Client: The target is immunity protein 50 of a polymorphic toxin system, from Lachnotalea glycerini.

Target sequence: MYEWFDNGFVINNIFENQNIFIGSEVDNINYRPLSGIVTMEILTKCDVINPPKKWEKWDFVTVNIELAGIEEFNAKTNSGKMVLNEIVISKEDEQYILEITGKDKSNIICKFVIGRVHNLIPMVYKPEWERYESSLI

Starting minibinder: MTLRERAEAIQRKYPTDDPMVVRLYRSFYYLLRTDNLNDPSSYQNLSNALDVIEQKAKEKHEAAAQ

Predicted starting complex, target first:
Amino acid sequence: MYEWFDNGFVINNIFENQNIFIGSEVDNINYRPLSGIVTMEILTKCDVINPPKKWEKWDFVTVNIELAGIEEFNAKTNSGKMVLNEIVISKEDEQYILEITGKDKSNIICKFVIGRVHNLIPMVYKPEWERYESSLI
Amino acid sequence: MTLRERAEAIQRKYPTDDPMVVRLYRSFYYLLRTDNLNDPSSYQNLSNALDVIEQKAKEKHEAAAQ
Repeated sequence: MYEWFDNGFVINNIFENQNIFIGSEVDNINYRPLSGIVTMEILTKCDVINPPKKWEKWDFVTVNIELAGIEEFNAKTNSGKMVLNEIVISKEDEQYILEITGKDKSNIICKFVIGRVHNLIPMVYKPEWERYESSLI
Repeated sequence: MTLRERAEAIQRKYPTDDPMVVRLYRSFYYLLRTDNLNDPSSYQNLSNALDVIEQKAKEKHEAAAQ
């Protein structure tokens, strides 16, 4: 599954054979049509099996995905939380097609040439600011 | 040879106006400008992207010559 992403092995190193996408939340989708870049922040509460040494505390992990060489981006979203129900990656005509369906009937379809895992960030809830923040020291 | 010099060399060796390759170059130059290239993982990702670009550019260039 993660073999479709450059640097995707990092997910397997940290989470092993878990599917970190299903049941995760998608937050902050960015599309730059001139550059042909889509980025997505995927928030997973899957168990961290092999935490990197600098990771000390987290409520969840943000996985930053970048897709390049975008030919097509279609998104139907609803207000509120987008929780992933299904993710499918297939190959068509020298490109890849990512399709995400959410529990709220949201749907994202993206045709791209290169996908990569940009980074993974452990996150903690900060009640004094009512927000999540990176817990990296 | 810098990543930018590699990209320019590929463009000279395998010129093509194929829309997919043009999109790949646009994505590459954006990432080259925005990524932290002192990070070895980011540098390697861009190097891998150039390998993909070169393979696609070669295929499209050679197909157009047929």

Consultant: All structures and binding effects discussed here are model predictions, not experimental findings.

Client: The first trial puts glutamine in place of the binder's Arg23, in helix 2. What happens?

Consultant: The swap is predicted to be very harmful. Arginine lies against the target's Gly69 and Glu71, and hydrogen-bonds to Gln95 and the backbone of Gly69 and Ile70. With glutamine, no reliable bound arrangement emerges, perhaps because a shorter polar side chain covers this patch poorly. The starting design remains the template, the best so far.

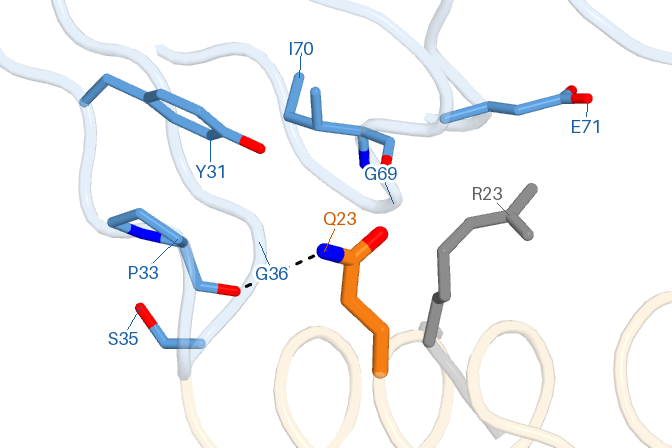
Glutamine (orange) in place of Arg23 (gray), with target residues in blue, including Gly69, Ile70 and Glu71. Here and below, any dashes link polar atoms that lie close in one sampled model; a bond that most other predictions lack is treated as absent in the text.

Client: And tryptophan in place of Leu24, next door?

Consultant: The predicted effect is strongly negative. Leucine rests on the target's hydrophobic Val113 and Ile114, whereas the variant cannot be placed with confidence. The large ring probably lacks room.

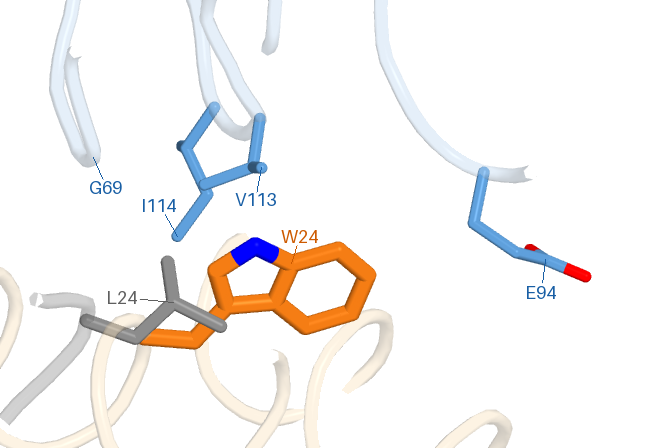
Tryptophan in place of Leu24, with target Val113 and Ile114.

Client: What about glutamate in place of Ala49, in helix 3?

Consultant: That is predicted to be harmful. Alanine only grazes the target's Ile114; glutamate presses against it and forms a salt bridge with Arg116. However, the binder's Asp35 loses its own bridge to that arginine, so the new pairing may simply displace a useful one.

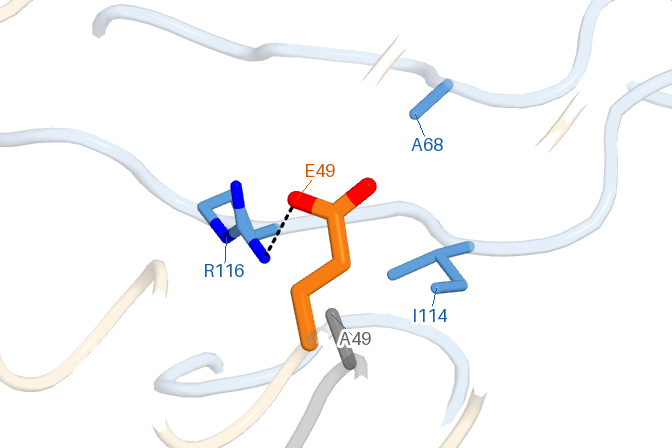
Glutamate in place of Ala49, with target Ile114 and Arg116.

Client: Tyrosine in place of Val52, a turn further along?

Consultant: Its predicted effect is negative. Valine sits against the target's Ile114, while tyrosine meets Val113 instead. A smaller aliphatic side chain seems better shaped to cover Ile114.

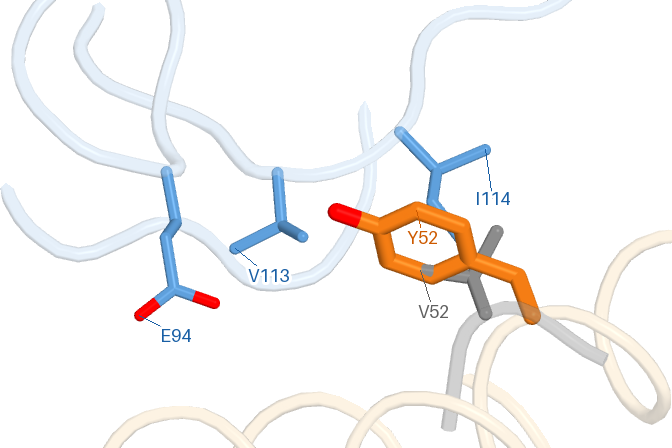
Tyrosine in place of Val52, with target Val113 and Ile114.

Client: How does isoleucine in place of Val52 fare?

Consultant: It is predicted to be harmless, without a clear gain. Branched and nonpolar like valine, it keeps the contact with target Ile114, and the binder's Lys56 now touches target Val113. The template keeps valine.

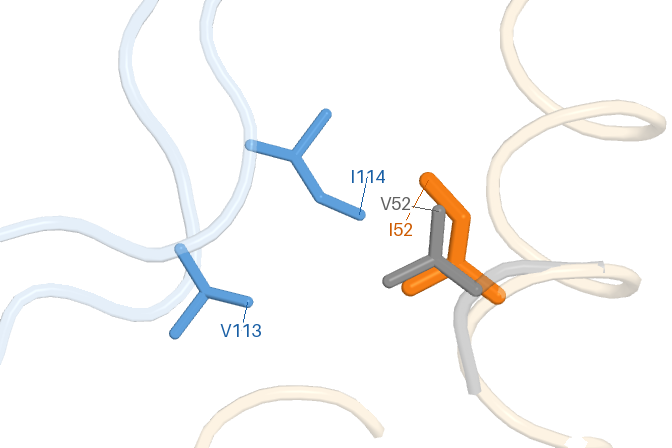
Isoleucine in place of Val52, with target Val113 and Ile114.

Client: Back in helix 2, glutamine in place of Ser27?

Consultant: The predicted effect is large and negative. Serine nestles against the target's Ile37 and Ala68 and hydrogen-bonds to the backbone of Ser35, Gly36 and Gly69. Glutamine gives no convincing complex, probably because it is too long for this niche.

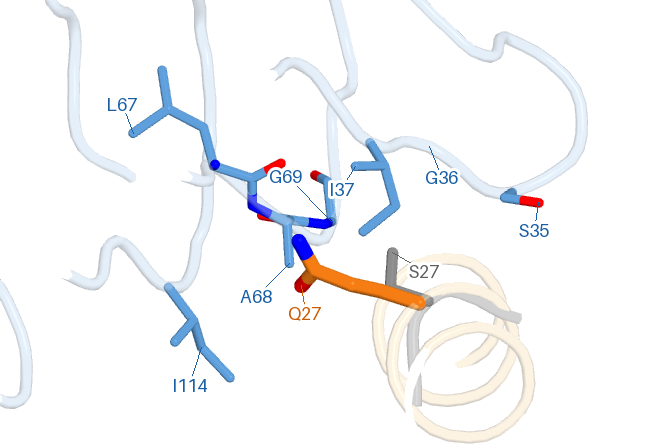
Glutamine in place of Ser27, overlaid on the template's pose, with target Ser35, Gly36, Ile37 and Gly69.

Client: What does serine in place of Asn45 do, in helix 3?

Consultant: It is predicted to be very helpful. Asparagine leans on the target's Arg116; serine preserves that contact and adds a hydrogen bond to Asp6. Its compact hydroxyl may be better positioned to meet the carboxylate. This variant becomes the template.

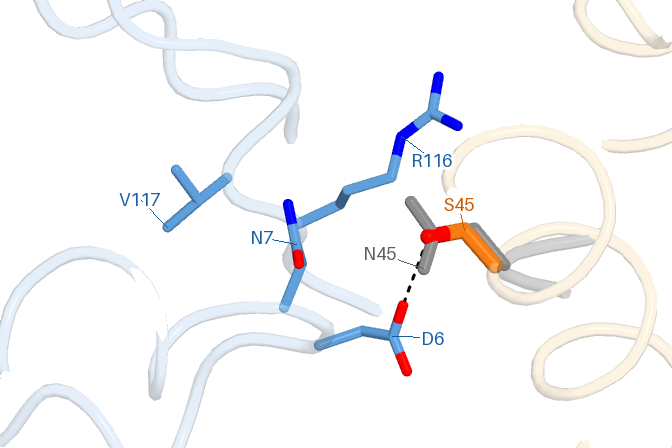
Serine in place of Asn45, with target Asp6 and Arg116.

Client: And arginine in place of Lys60, late in that helix?

Consultant: The predicted effect is neutral. Either residue forms a salt bridge with the target's Glu94, so the two positive charges appear interchangeable. Lysine stays.

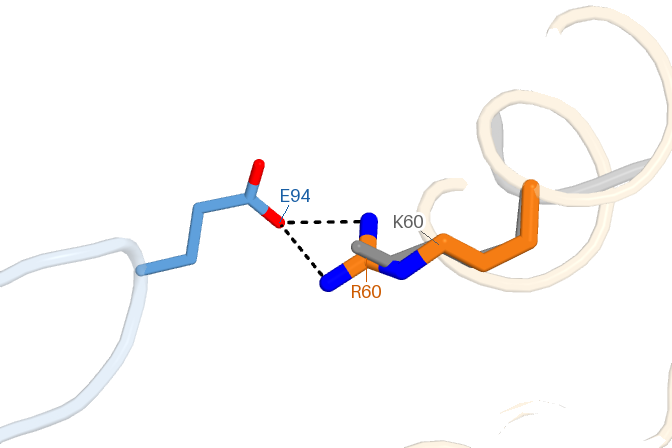
Arginine in place of Lys60, with target Glu94.

Client: How about alanine in place of Leu24?

Consultant: This swap is predicted to be harmful. Alanine reaches the target's Val113 but no longer Ile114, which the binder's Ala49 and Ile53 now contact. Binder Ser27 also loses its backbone-to-backbone bond with target Ser35, and binder Lys60 its salt bridge. Together with the tryptophan trial, this suggests the site suits a medium-sized hydrophobic residue.

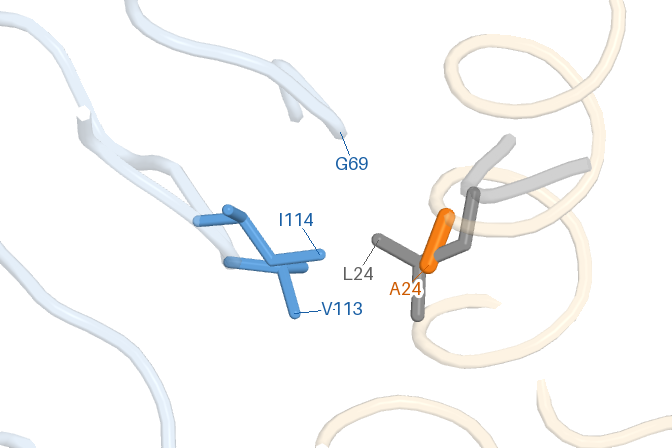
Alanine in place of Leu24, with target Val113 and Ile114.

Client: Proline in place of Asn48, within helix 3?

Consultant: A negative effect is predicted. Asparagine hydrogen-bonds to the target's Asp6, which proline merely brushes. Proline cannot donate that bond and may distort the helix. Helix 2 contacts change too: binder Arg26 settles against target Leu34 and Ser35, while binder Arg23 lets go of Gly69 and Gln95.

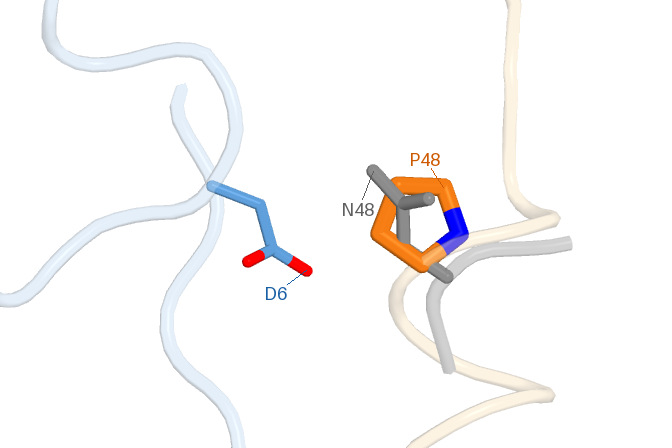
Proline in place of Asn48, with target Asp6.

Client: What comes of histidine in place of Met20, in helix 2?

Consultant: It is predicted to be severely harmful. In the template, methionine lies against the target's Glu94 and Val113. Histidine leaves both and hydrogen-bonds to Glu71, while binder Arg23 loses its packing against Gly69 and Glu71. The polar ring appears a poor substitute for a flexible nonpolar chain.

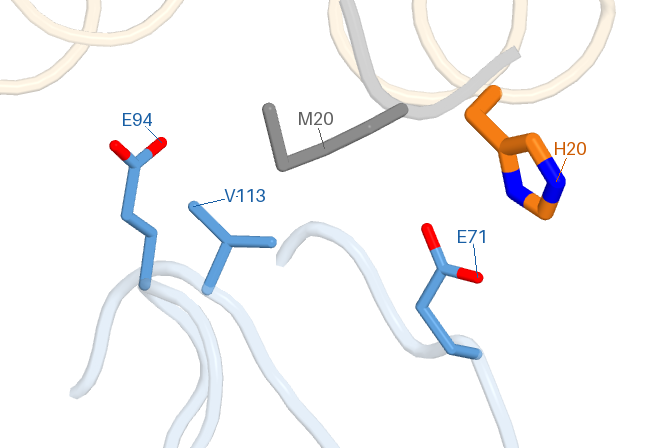
Histidine in place of Met20, with target Glu71, Glu94 and Val113.

Client: And tyrosine in place of Glu59, in helix 3?

Consultant: That is predicted to be harmless but no improvement. Glutamate sits near the like charge of target Glu94, and tyrosine hardly reaches that residue. Any repulsion relieved is presumably minor, so the template is unchanged.

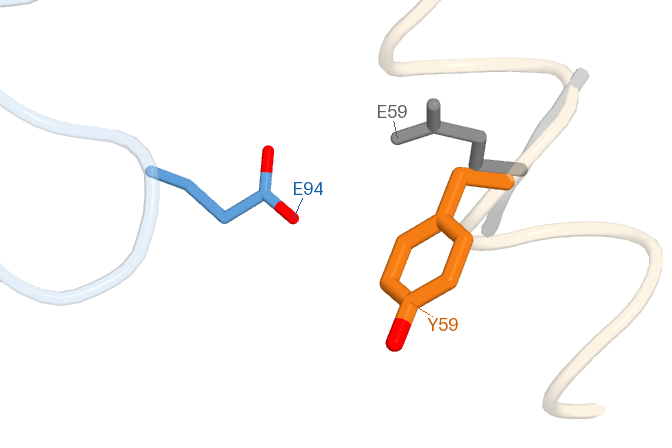
Tyrosine in place of Glu59, with target Glu94.

Client: Isoleucine in place of Arg26, in helix 2?

Consultant: Here the predicted effect is strongly negative. Arginine only skims the target's Leu34 and Ser35. Isoleucine sits more firmly on Ser35, while binder Arg23 loses contact with target Gly69 and Gln95. The helix may be seated differently, but these contacts do not fully explain so large an effect.

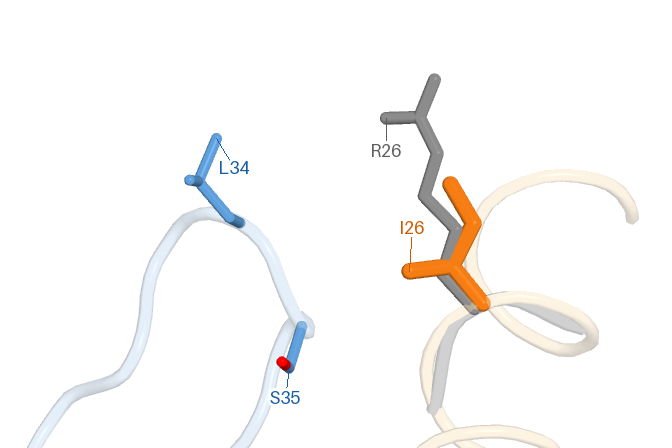
Isoleucine in place of Arg26, with target Leu34 and Ser35.

Client: What about methionine in place of Arg23?

Consultant: The swap is predicted to be harmless, about level with the template, which keeps arginine. Arginine's hydrogen bonds disappear, as does the salt bridge it makes with target Glu71 in this template. Methionine instead lies along the target's Gly36 and Gly69, and binder Leu24 also reaches Gly69. Nonpolar packing may compensate in a way that glutamine, tried on the earlier template, cannot.

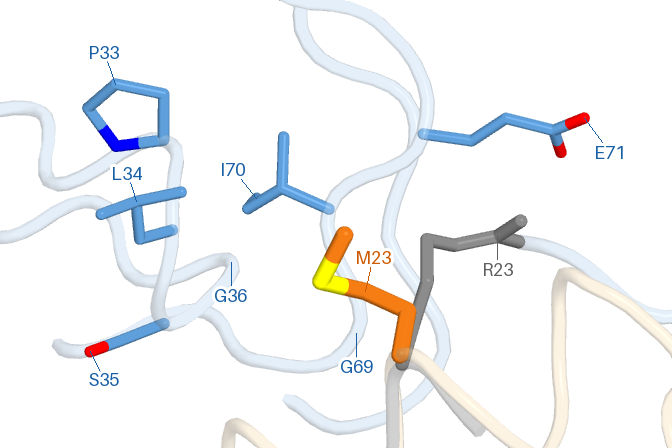
Methionine in place of Arg23, with target Gly36, Gly69 and Glu71.

Client: And asparagine in place of Ser42, early in helix 3?

Consultant: The predicted effect is positive. Serine has only a glancing contact with the target's Arg116, and asparagine lightly touches both Arg116 and His118. Such faint contacts leave the gain largely unexplained. The swap joins the template.

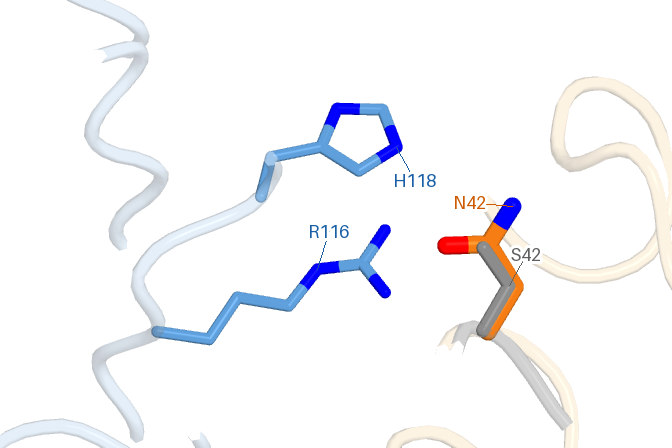
Asparagine in place of Ser42, with target Arg116 and His118.

Client: How does asparagine in place of Ser27 fare?

Consultant: It is predicted to be very harmful. Serine's close hydrogen bonding to the target backbone gives way to a complex with no dependable arrangement. Although shorter than glutamine, asparagine is probably still too bulky.

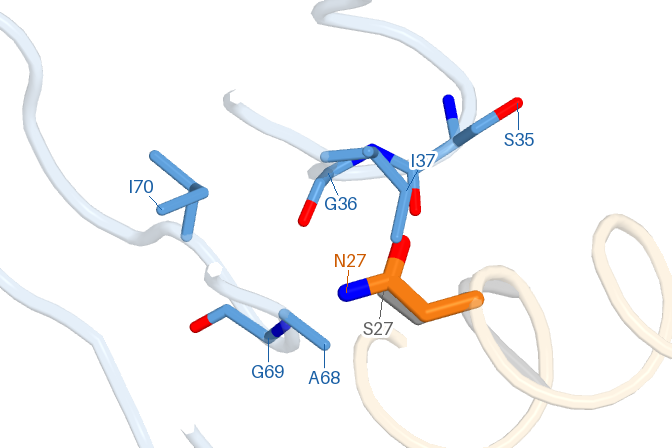
Asparagine in place of Ser27, overlaid on the template's pose, with target Ser35, Gly36, Ala68 and Gly69.

Client: Which design comes out best overall?

Consultant: The one with serine in place of Asn45 and asparagine in place of Ser42. It is predicted to be far better than the start, and its interface is modelled with confidence.

Final sequence: MTLRERAEAIQRKYPTDDPMVVRLYRSFYYLLRTDNLNDPSNYQSLSNALDVIEQKAKEKHEAAAQ

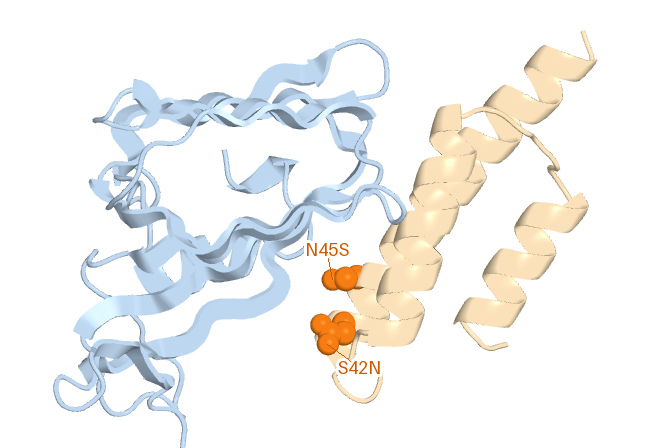
The final complex, with the target pale blue, the binder pale orange, and the binder's Asn42 and Ser45 side chains as orange spheres.

Client: So what does this target want from a binder?

Consultant: On binder helix 2, the predictions favor a close fit: a small serine at 27 against the target backbone, leucine at 24 over target Val113 and Ile114, and methionine at 20 beside Val113. Position 23 accepts arginine or methionine, both long and flexible, and 26 prefers arginine to isoleucine. Binder Tyr30 and Leu31 cover target Ile37, and binder Asp35 pairs with Arg116, though no trial varies these three.

On helix 3, they favor serine at 45 and asparagine at 48, both hydrogen-bonding to target Asp6, along with asparagine at 42 and valine or isoleucine at 52. Positions 59 and 60, near target Glu94, tolerate the swaps tried.

The predictions argue against amide side chains at 27, glutamine at 23, histidine at 20, much larger or smaller residues at 24, proline at 48, tyrosine at 52, and a glutamate at 49 that may compete for the target's Arg116.